Designing a nanobody against transcription elongation factor GreAB

The target is transcription elongation factor GreAB from an unclassified Colwellia: MMKKQIIINDILAHLSAELSAIKTAANNAHLAATDDQSVAETQYDTLAIEASYLAEGQSRRVHDIQQAKQAIERFIIYNFEERIPVSIGALVKITPEKGEDKWYFIAPAAGGFQGVLNRKPYTVITPNSPMAKALIGKSIDDDVALTIGTNKQYYLVSGIY

The starting nanobody, numbered sequentially, is the first baseline: QVQLVESGGGLVQAGGSLRLSCAASRRTVILFAMAWFRQAPGKEREFVAKINFRFDRTTYGDSVKGRFTISRDNAEYLVYLQMDSLKPEDTAVYYCAASDRPGGLRPADDYDYWGQGTQVTVSS

Predicted complex (target, then binder):
């Protein structure tokens, strides 16, 4: 049985690191934007205006990451049994017709995060992503069709945890 | 269109075995799966087994797992259901079903094509 709490901890660590980096960037841009040392009213004023907009955008990004982190922190995880269909919180193994199995964790936030659990890479997806929409409601041994570019590809749901 | 023809039904004593066959005519469609369902009098159709042609994966209903085996002919859409250790509760009309679409393929509504059914009766 896989320990999904490790996945949650990895997601939270990722979000915390991103939040810290963005908060630092936002503070630096804010300090630059509030510097009213206007030596050349042309170039430096323009840079200060651009830094002010960047600081404002980084503050909104910080808020978005805080919301994502909160969603993950309050998210209750449990193990899925073989007969329980895929839903939010599932760790899903899919098997392509050719190639290696792929692993997806369906979470309320942090879509696109890629981690490793027990030497197996996984990708976090949110319920509104195309892959999650194809997987939600499926049971083990169900077929899934997904269009990638102009090609239709088929997968088997080979594990739900 | 796809036509499904079941065969192999009959009367058998409890503990016995029976083998059902289902042949699909296929002129214009590629099938993703074929399955067996059963319906006892007064009950809804029950999923028995399916075989997924793309992955050669078999799936069984809980009530038959370990006793029934679904298989196929290599060159045809010809599917078999080997039924061993039969019980009176297995008495039903058995239907072959097929789908030309991917999906969950366990609820009966997921299947596009159906046979007329073959009776299996297990006496005590």
């Amino acid at each position: 049985m896989m320990k999904k709490q490790i996945i949650i901890n990895d997601i939270l660590a990722h979000l915390s690191a991103e939040l810290s980096a963005i908060k630092t960037a936002a503070n630096n841009a804010h300090l630059a934007a509030t510097d009213d040392q206007s030596v050349a009213e042309t170039q430096y004023d323009t840079l200060a205006i651009e830094a002010s907009y960047l600081a404002e955008g980084q503050s909104r990004r910080v808020h978005d990451i805080q919301q994502a982190k909160q969603a993950i922190e309050r998210f209750i995880i449990y193990n899925f049994e073989e007969r329980i269909p895929v839903s939010i919180g599932a760790l899903v193994k899919i098997t392509p017709e050719k190639g290696e199995d792929k692993w997806y964790f369906i979470a309320p936030a942090a879509g696109g995060f890629q981690g490793v659990l027990n030497r197996k890479p996984y990708t976090v997806i949110t319920p509104n992503s195309p892959m999650a929409k194809a997987l939600i409601g499926k049971s083990i041994d169900d077929d899934v069709a997904l269009t990638i570019g102009t090609n239709k590809q088929y997968y088997l749901v080979s594990g739900i945890y | 269109q796809v036509q499904l023809v079941e065969s192999g039904g009959g009367l058998v004593q409890a503990g016995g075995s029976l083998r059902l066959s289902c042949a699909a005519s296929r002129r214009t469609v590629i099938l993703f799966a074929m399955a067996w369902f059963r319906q006892a009098p007064g009950k809804e159709r029950e999923f028995v087994a399916k075989i997924n042609f793309r992955f050669d994966r078999t799936t069984y209903g809980d009530s038959v797992k370990g006793r029934f085996t679904i298989s196929r002919d290599n060159a045809e859409y010809l599917v078999y259901l080997q039924m061993d250790s039969l019980k009176p509760e297995d008495t039903a009309v058995y239907y072959c079903a097929a789908s030309d679409r991917p999906g969950g393929l366990r609820p009966a509504d997921d299947y596009d094509y159906w046979g007329q059914g073959t009776q299996v009766t297990v006496s005590s």

All structures and binding effects here are predictions, not measurements, and may be mistaken.

Trial 1. Would you expect p.Phe32Tyr with p.Arg106Val to loosen the binder's hold on the target? Result: Yes, the predicted hold loosens. In the baseline, Phe32 in CDR1 rests against target Tyr154, while Arg106 in CDR3 grazes target Ile140 and Asp141. The variant cannot be placed reliably, so its contacts offer no explanation. The baseline stays.

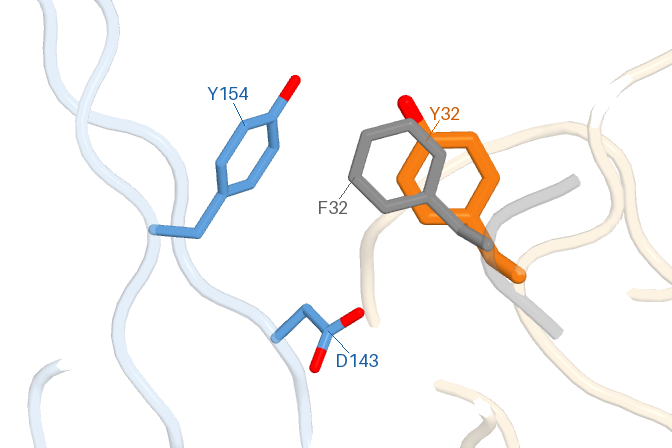
The p.Phe32Tyr site with target Asp143 and Tyr154, showing the old side chain in gray, the new in orange and target residues in blue. Throughout, dashed lines are the polar contacts of just the one model drawn; a bond that most other predictions lack is treated as absent in the text.

Trial 2. Rate p.Arg54Ser with p.Arg57Gly: helps, hurts or neutral? Result: Hurts, by prediction. Both CDR2 arginines form salt bridges, Arg54 with target Glu97 and Arg57 with target Asp141, and they lie against target Tyr154 and Leu156, respectively. No dependable pose emerges, but serine and glycine plausibly lack the reach to replace them. Neither is kept.

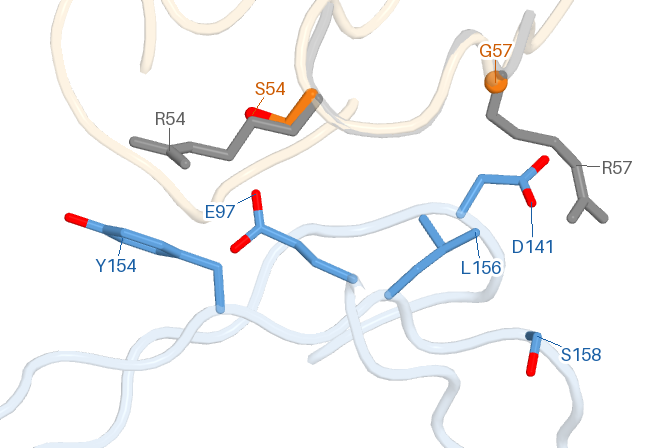
Mutations p.Arg54Ser and p.Arg57Gly laid onto the baseline pose, with target Glu97, Asp141, Tyr154 and Leu156.

Trial 3. You are considering ordering the p.Asn52Arg variant. Does it bind better or worse than the baseline? Result: Worse; predicted binding drops. Asn52 in CDR2 hydrogen-bonds to target Asp143. Arginine offers a complementary charge, yet the variant's placement is uncertain, perhaps because the site suits a shorter side chain. Asn52 stays.

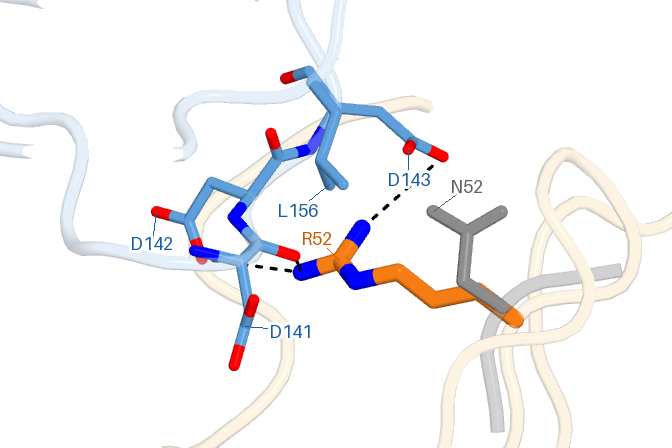
The p.Asn52Arg site with target Asp141, Asp142, Asp143 and Leu156.

Trial 4. Is binding diminished in the p.Arg57Asn variant? Result: No, predicted binding is about the same. Asn57 retains contact with target Leu156 but gives up arginine's packing and salt bridge with target Asp141, suggesting that this charge pair is dispensable. The baseline is unchanged.

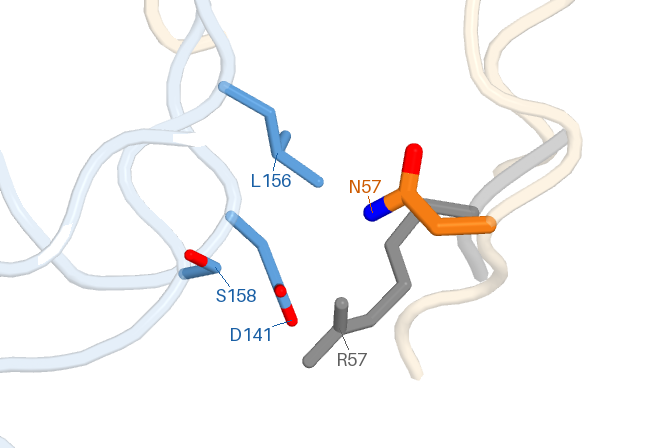
The p.Arg57Asn site with target Asp141, Leu156 and Ser158.

Trial 5. Would you expect p.Arg54Tyr to weaken the binder's grip? Result: Yes, it is predicted to weaken. Tyrosine might still lean on target Tyr154, but it cannot reproduce arginine's salt bridge with target Glu97. That explanation is an inference, since the variant has no trustworthy pose. Arg54 stays.

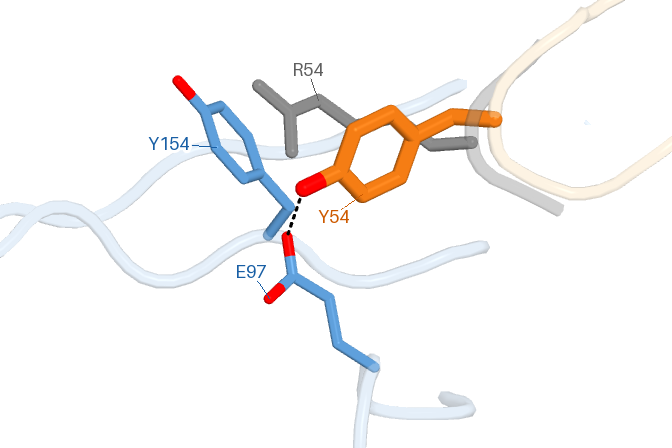
The p.Arg54Tyr site with target Glu97 and Tyr154.

Trial 6. Does p.Phe32Glu help, hurt or make no difference? Result: It helps predicted binding. The binder trades a ring against target Tyr154 for a negative charge near target Asp143, which would ordinarily repel it. Elsewhere, binder Phe55 gains contact with Asp143, and the backbone of binder Gly103 adds a hydrogen bond to it. The benefit may come from these neighbors settling, as Glu32's own contacts do not explain it. This variant becomes the baseline.

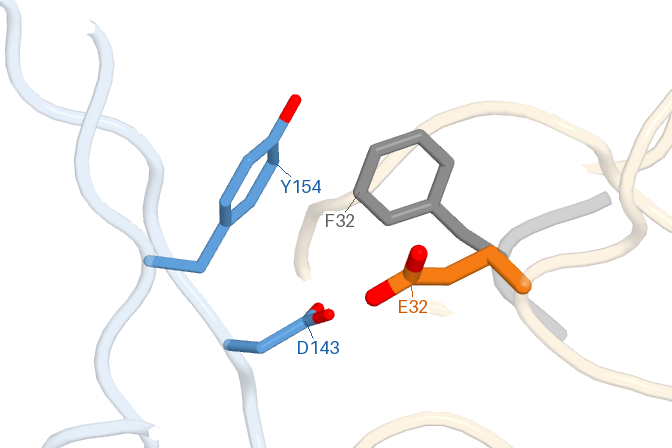
The p.Phe32Glu site with target Asp143 and Tyr154.

Trial 7. Before ordering p.Lys50Ala with p.Arg57Lys, should you expect better or worse binding? Result: Neither; the prediction is about the same. Ala50 in CDR2 loses the salt bridge that Lys50 makes with target Asp142 in this baseline. Lys57 preserves the bridge to target Asp141 but leaves target Leu156, and binder Arg106 approaches the like-charged target Arg83. The Lys50 bridge seems expendable, although effects could cancel. The baseline stays.

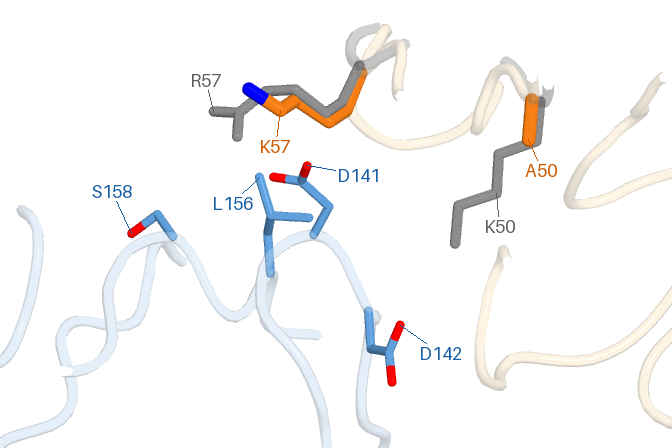
Mutations p.Lys50Ala and p.Arg57Lys with target Asp141, Asp142 and Leu156.

Trial 8. Is binding reduced by p.Arg54Trp with p.Phe55Leu? Result: Yes, predicted binding is greatly reduced. In the baseline, Arg54 pairs with target Glu97, and its CDR2 neighbor Phe55 spreads across target Glu97, Asp143 and Tyr154 through Leu156. The variant's pose is unresolved. Losing the charge, the broad flat ring or both could be responsible. Neither mutation is kept.

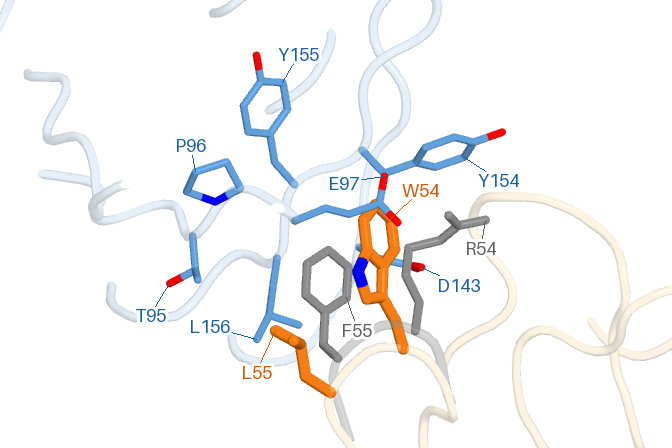
Mutations p.Arg54Trp and p.Phe55Leu laid onto the baseline pose, with target Glu97, Asp143, Tyr154, Tyr155 and Leu156.

Trial 9. Would you expect p.Arg57Lys with p.Gly104Lys to loosen the hold? Result: No, the predicted hold tightens greatly. Gly104 in CDR3 only brushes target Asp142 and Asp143, whereas Lys104 lies against target Lys138 and Asp142. Lys57 touches target Asp141 and Leu156 without arginine's salt bridge. Binder Pro102 gains target Val144, binder Phe55 exchanges target Asp143 for Pro96, and binder Arg106 nears target Arg83. The long side chain at 104 plausibly adds useful packing, but neither mutation is tested alone. Both enter the baseline.

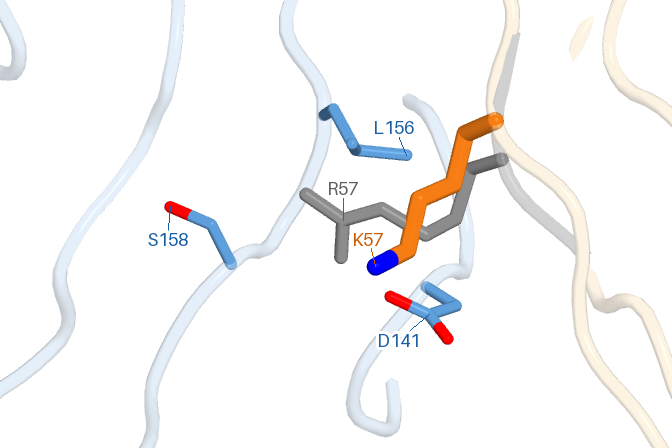
The p.Arg57Lys site with target Asp141, Leu156 and Ser158.

Trial 10. Rate p.Asn52Arg with p.Lys104Gly: helpful, harmful or neutral? Result: Very harmful to predicted binding. Arg52 forms a salt bridge with target Asp143, hydrogen-bonds to the backbone of target Asp141 and touches target Leu156. However, Gly104 gives up the lysine's packing, binder Lys57 leaves Asp141, and binder Pro102 leaves target Val144. Either mutation could contribute, and Arg52 already fares worse alone in trial 3. The baseline stays.

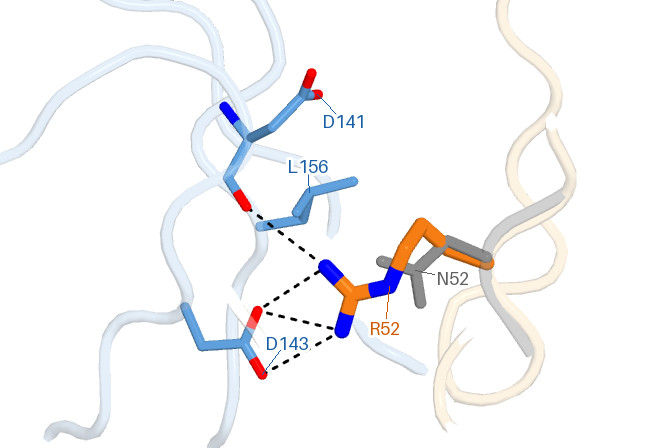
The p.Asn52Arg site, with the baseline binder laid onto the new pose, beside target Asp141, Asp143 and Leu156.

Trial 11. You are weighing an order for p.Lys50Ala with p.Thr58Leu. Does it bind better or worse than the baseline? Result: Better; predicted binding improves. Lys50 by now only skims target Asp143, and Ala50 has no lasting contact. Leu58 in CDR2 just reaches target Asp141, where threonine makes no consistent contact. Meanwhile, binder Glu32 and Phe55 settle against Asp143, and binder Arg106 hydrogen-bonds to the backbone of target Ile140. The gain therefore looks indirect and cannot be assigned to either mutation. Both join the baseline.

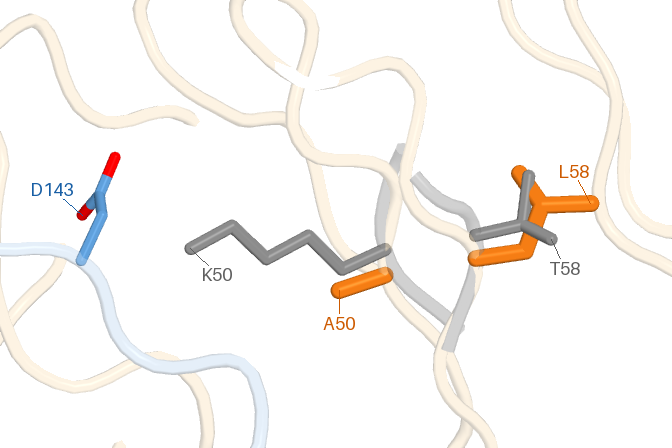
Mutations p.Lys50Ala and p.Thr58Leu with target Asp143.

Trial 12. Is binding diminished by p.Thr59Lys with p.Pro102Met? Result: Yes, sharply, according to the prediction. Thr59 in CDR2 nestles against target Asp141 and hydrogen-bonds to it. Pro102 in CDR3 fits against target Asp143 through Ala145 and Tyr154. Longer, more flexible replacements may spoil these close fits, though no reliable pose is available to show how. The baseline stays.

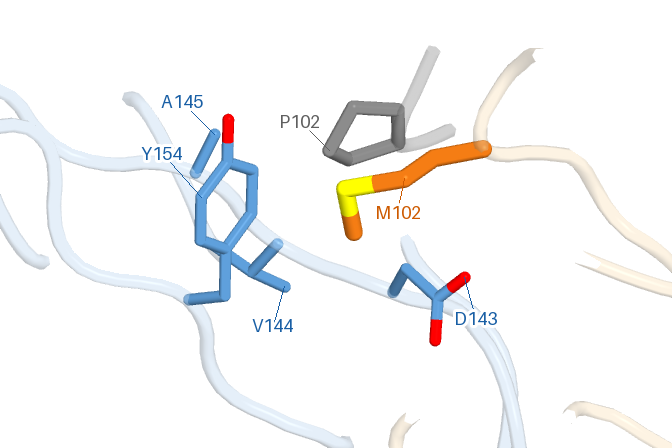
The p.Pro102Met site with target Asp143, Val144, Ala145 and Tyr154.

Trial 13. Would you expect p.Glu32Lys with p.Leu105Asn to slacken the binder's grip? Result: Yes, the modelled grip slackens. Lys32 replaces a like-charge approach to target Asp143 with a salt bridge. Asn105 in CDR3 keeps the backbone hydrogen bond to target Asp142 but loses leucine's packing on target Asp141. Binder Phe55 leaves Asp143, and binder Arg106 loses its bond to target Ile140 while coming against target Arg83. These losses may outweigh the new charge pair. Neither mutation is kept.

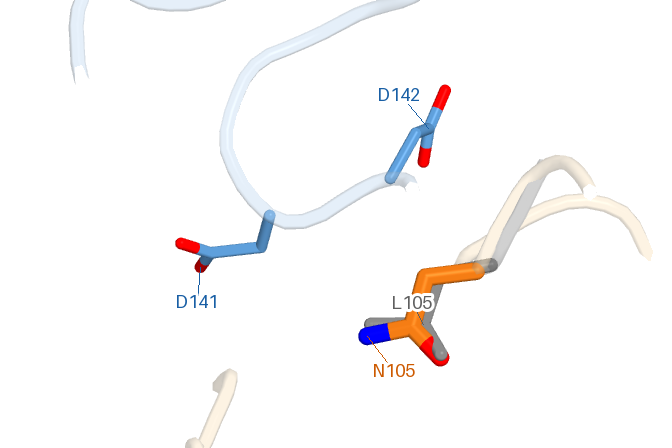
The p.Leu105Asn site with target Asp141 and Asp142.

Trial 14. Rate p.Leu105Val: helps, hurts or neutral? Result: Roughly neutral, as predicted binding goes. Valine preserves both the packing on target Asp141 and the backbone hydrogen bond to target Asp142, while binder Arg106 gains contact with target Arg83. A smaller nonpolar side chain apparently suffices here. The baseline keeps Leu105.

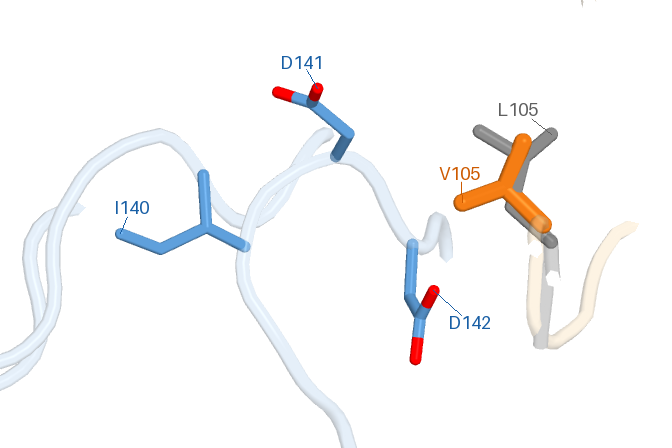
The p.Leu105Val site with target Ile140, Asp141 and Asp142.

Trial 15. If you order p.Asn52His, should you expect better or worse binding? Result: Much worse; predicted binding falls steeply. His52 retains the hydrogen bond to target Asp143 and also presses against it, but binder Glu32, Phe55 and Pro102 all lose their packing on that residue. The bulkier ring seems to crowd out its neighbors. Asn52 stays.

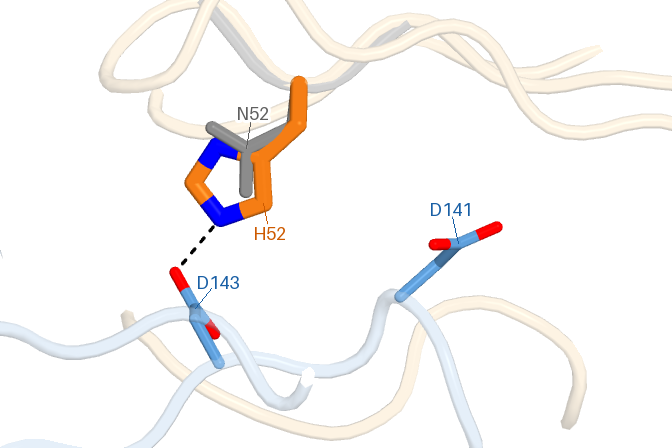
The p.Asn52His site with target Asp141 and Asp143.

Trial 16. Is binding lessened by p.Leu105Asn with p.Arg106Glu? Result: Yes, predicted binding is lessened. Asn105 adds hydrogen bonds to target Asp142 and the backbone of target Asp141, but lacks leucine's packing. Glu106 removes the like-charge approach to target Arg83 without pairing with it, and loses the bond to target Ile140. Binder Thr59 also parts from Asp141. The new polar contacts apparently fail to repay these losses. The baseline stays.

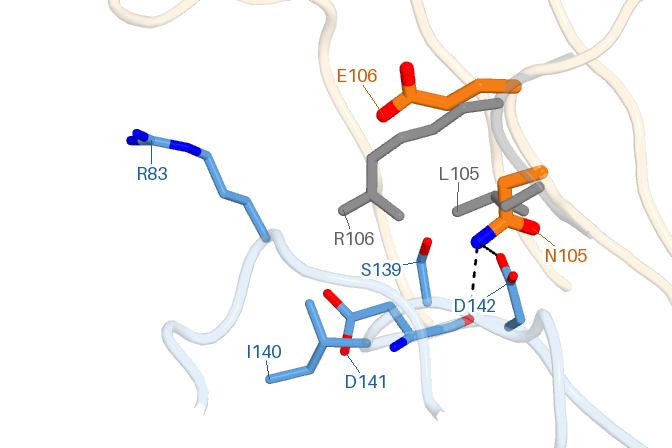
Mutations p.Leu105Asn and p.Arg106Glu with target Arg83, Ile140, Asp141 and Asp142.

Trial 17. Would you expect p.Phe55Met with p.Pro102Trp to loosen the hold? Result: Yes, the predicted hold loosens greatly. In the baseline, Phe55 and Pro102 both lie against target Asp143 and Tyr154. Methionine lacks the flat ring, and tryptophan is far larger than proline, so either could disrupt the fit. With the variant's pose uncertain, this remains conjecture. Neither is kept.

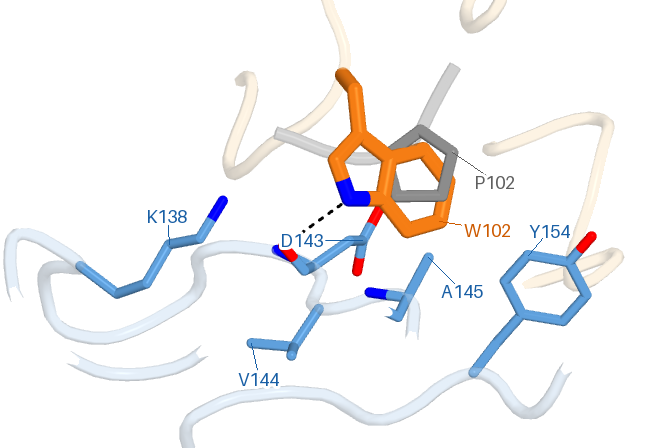
The p.Pro102Trp site with target Asp143, Val144, Ala145 and Tyr154.

Trial 18. Does p.Asn52Tyr with p.Lys57Arg help, hurt or make no difference? Result: It hurts predicted binding badly. The baseline has Asn52 bonded to target Asp143 and Lys57 against target Asp141 and Leu156; the variant has no credible placement. Earlier baselines tolerate Arg57, and every larger residue tried at 52 accompanies a decline, so tyrosine is the likelier cause. The baseline stays.

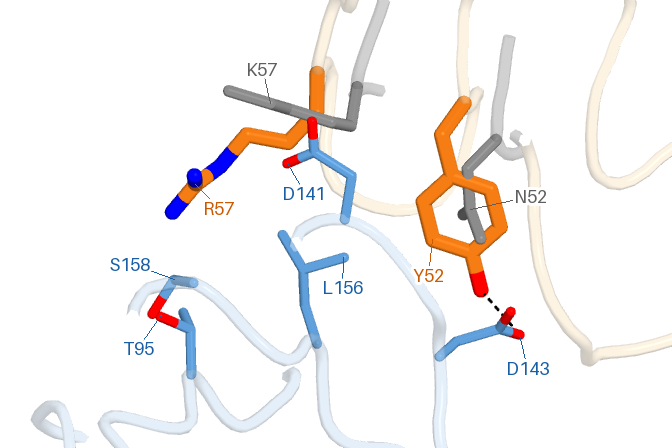
Mutations p.Asn52Tyr and p.Lys57Arg with target Asp141, Asp143 and Leu156.

The best design comes from trial 11 and carries p.Phe32Glu, p.Lys50Ala, p.Arg57Lys, p.Thr58Leu and p.Gly104Lys. It has a confidently modelled interface and is predicted to bind far better than the starting nanobody.

Its sequence is: QVQLVESGGGLVQAGGSLRLSCAASRRTVILEAMAWFRQAPGKEREFVAAINFRFDKLTYGDSVKGRFTISRDNAEYLVYLQMDSLKPEDTAVYYCAASDRPGKLRPADDYDYWGQGTQVTVSS

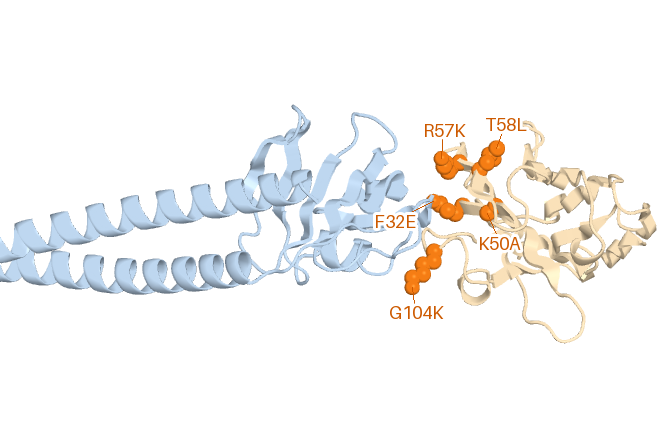
The final complex, with the target in pale blue, the binder in pale orange and side chains that differ from the start as orange spheres.

What does this target want from a binder? The predictions favor a close fit of CDR2 and CDR3 against the target's acidic strand from Asp141 to Ala145 and its neighboring strand from Tyr154 to Leu156. On the binder, they favor compact hydrogen-bonding Asn52 at target Asp143 and positively charged Arg54 at target Glu97. They also support keeping aromatic Phe55, small polar Thr59 and rigid Pro102, although those are only changed in paired trials. Binder Gly103 and Leu105 supply backbone hydrogen bonds, and framework Asp62 pairs with target Arg83.

The favored designs have a long lysine at binder position 104 and a nonpolar leucine or valine at 105. Position 57 is more forgiving, and Glu32 is preferred to phenylalanine despite the nearby acid. The predictions argue against enlarging residue 52, removing the charge at 54, or adding salt bridges and hydrogen bonds at the expense of the surrounding packing.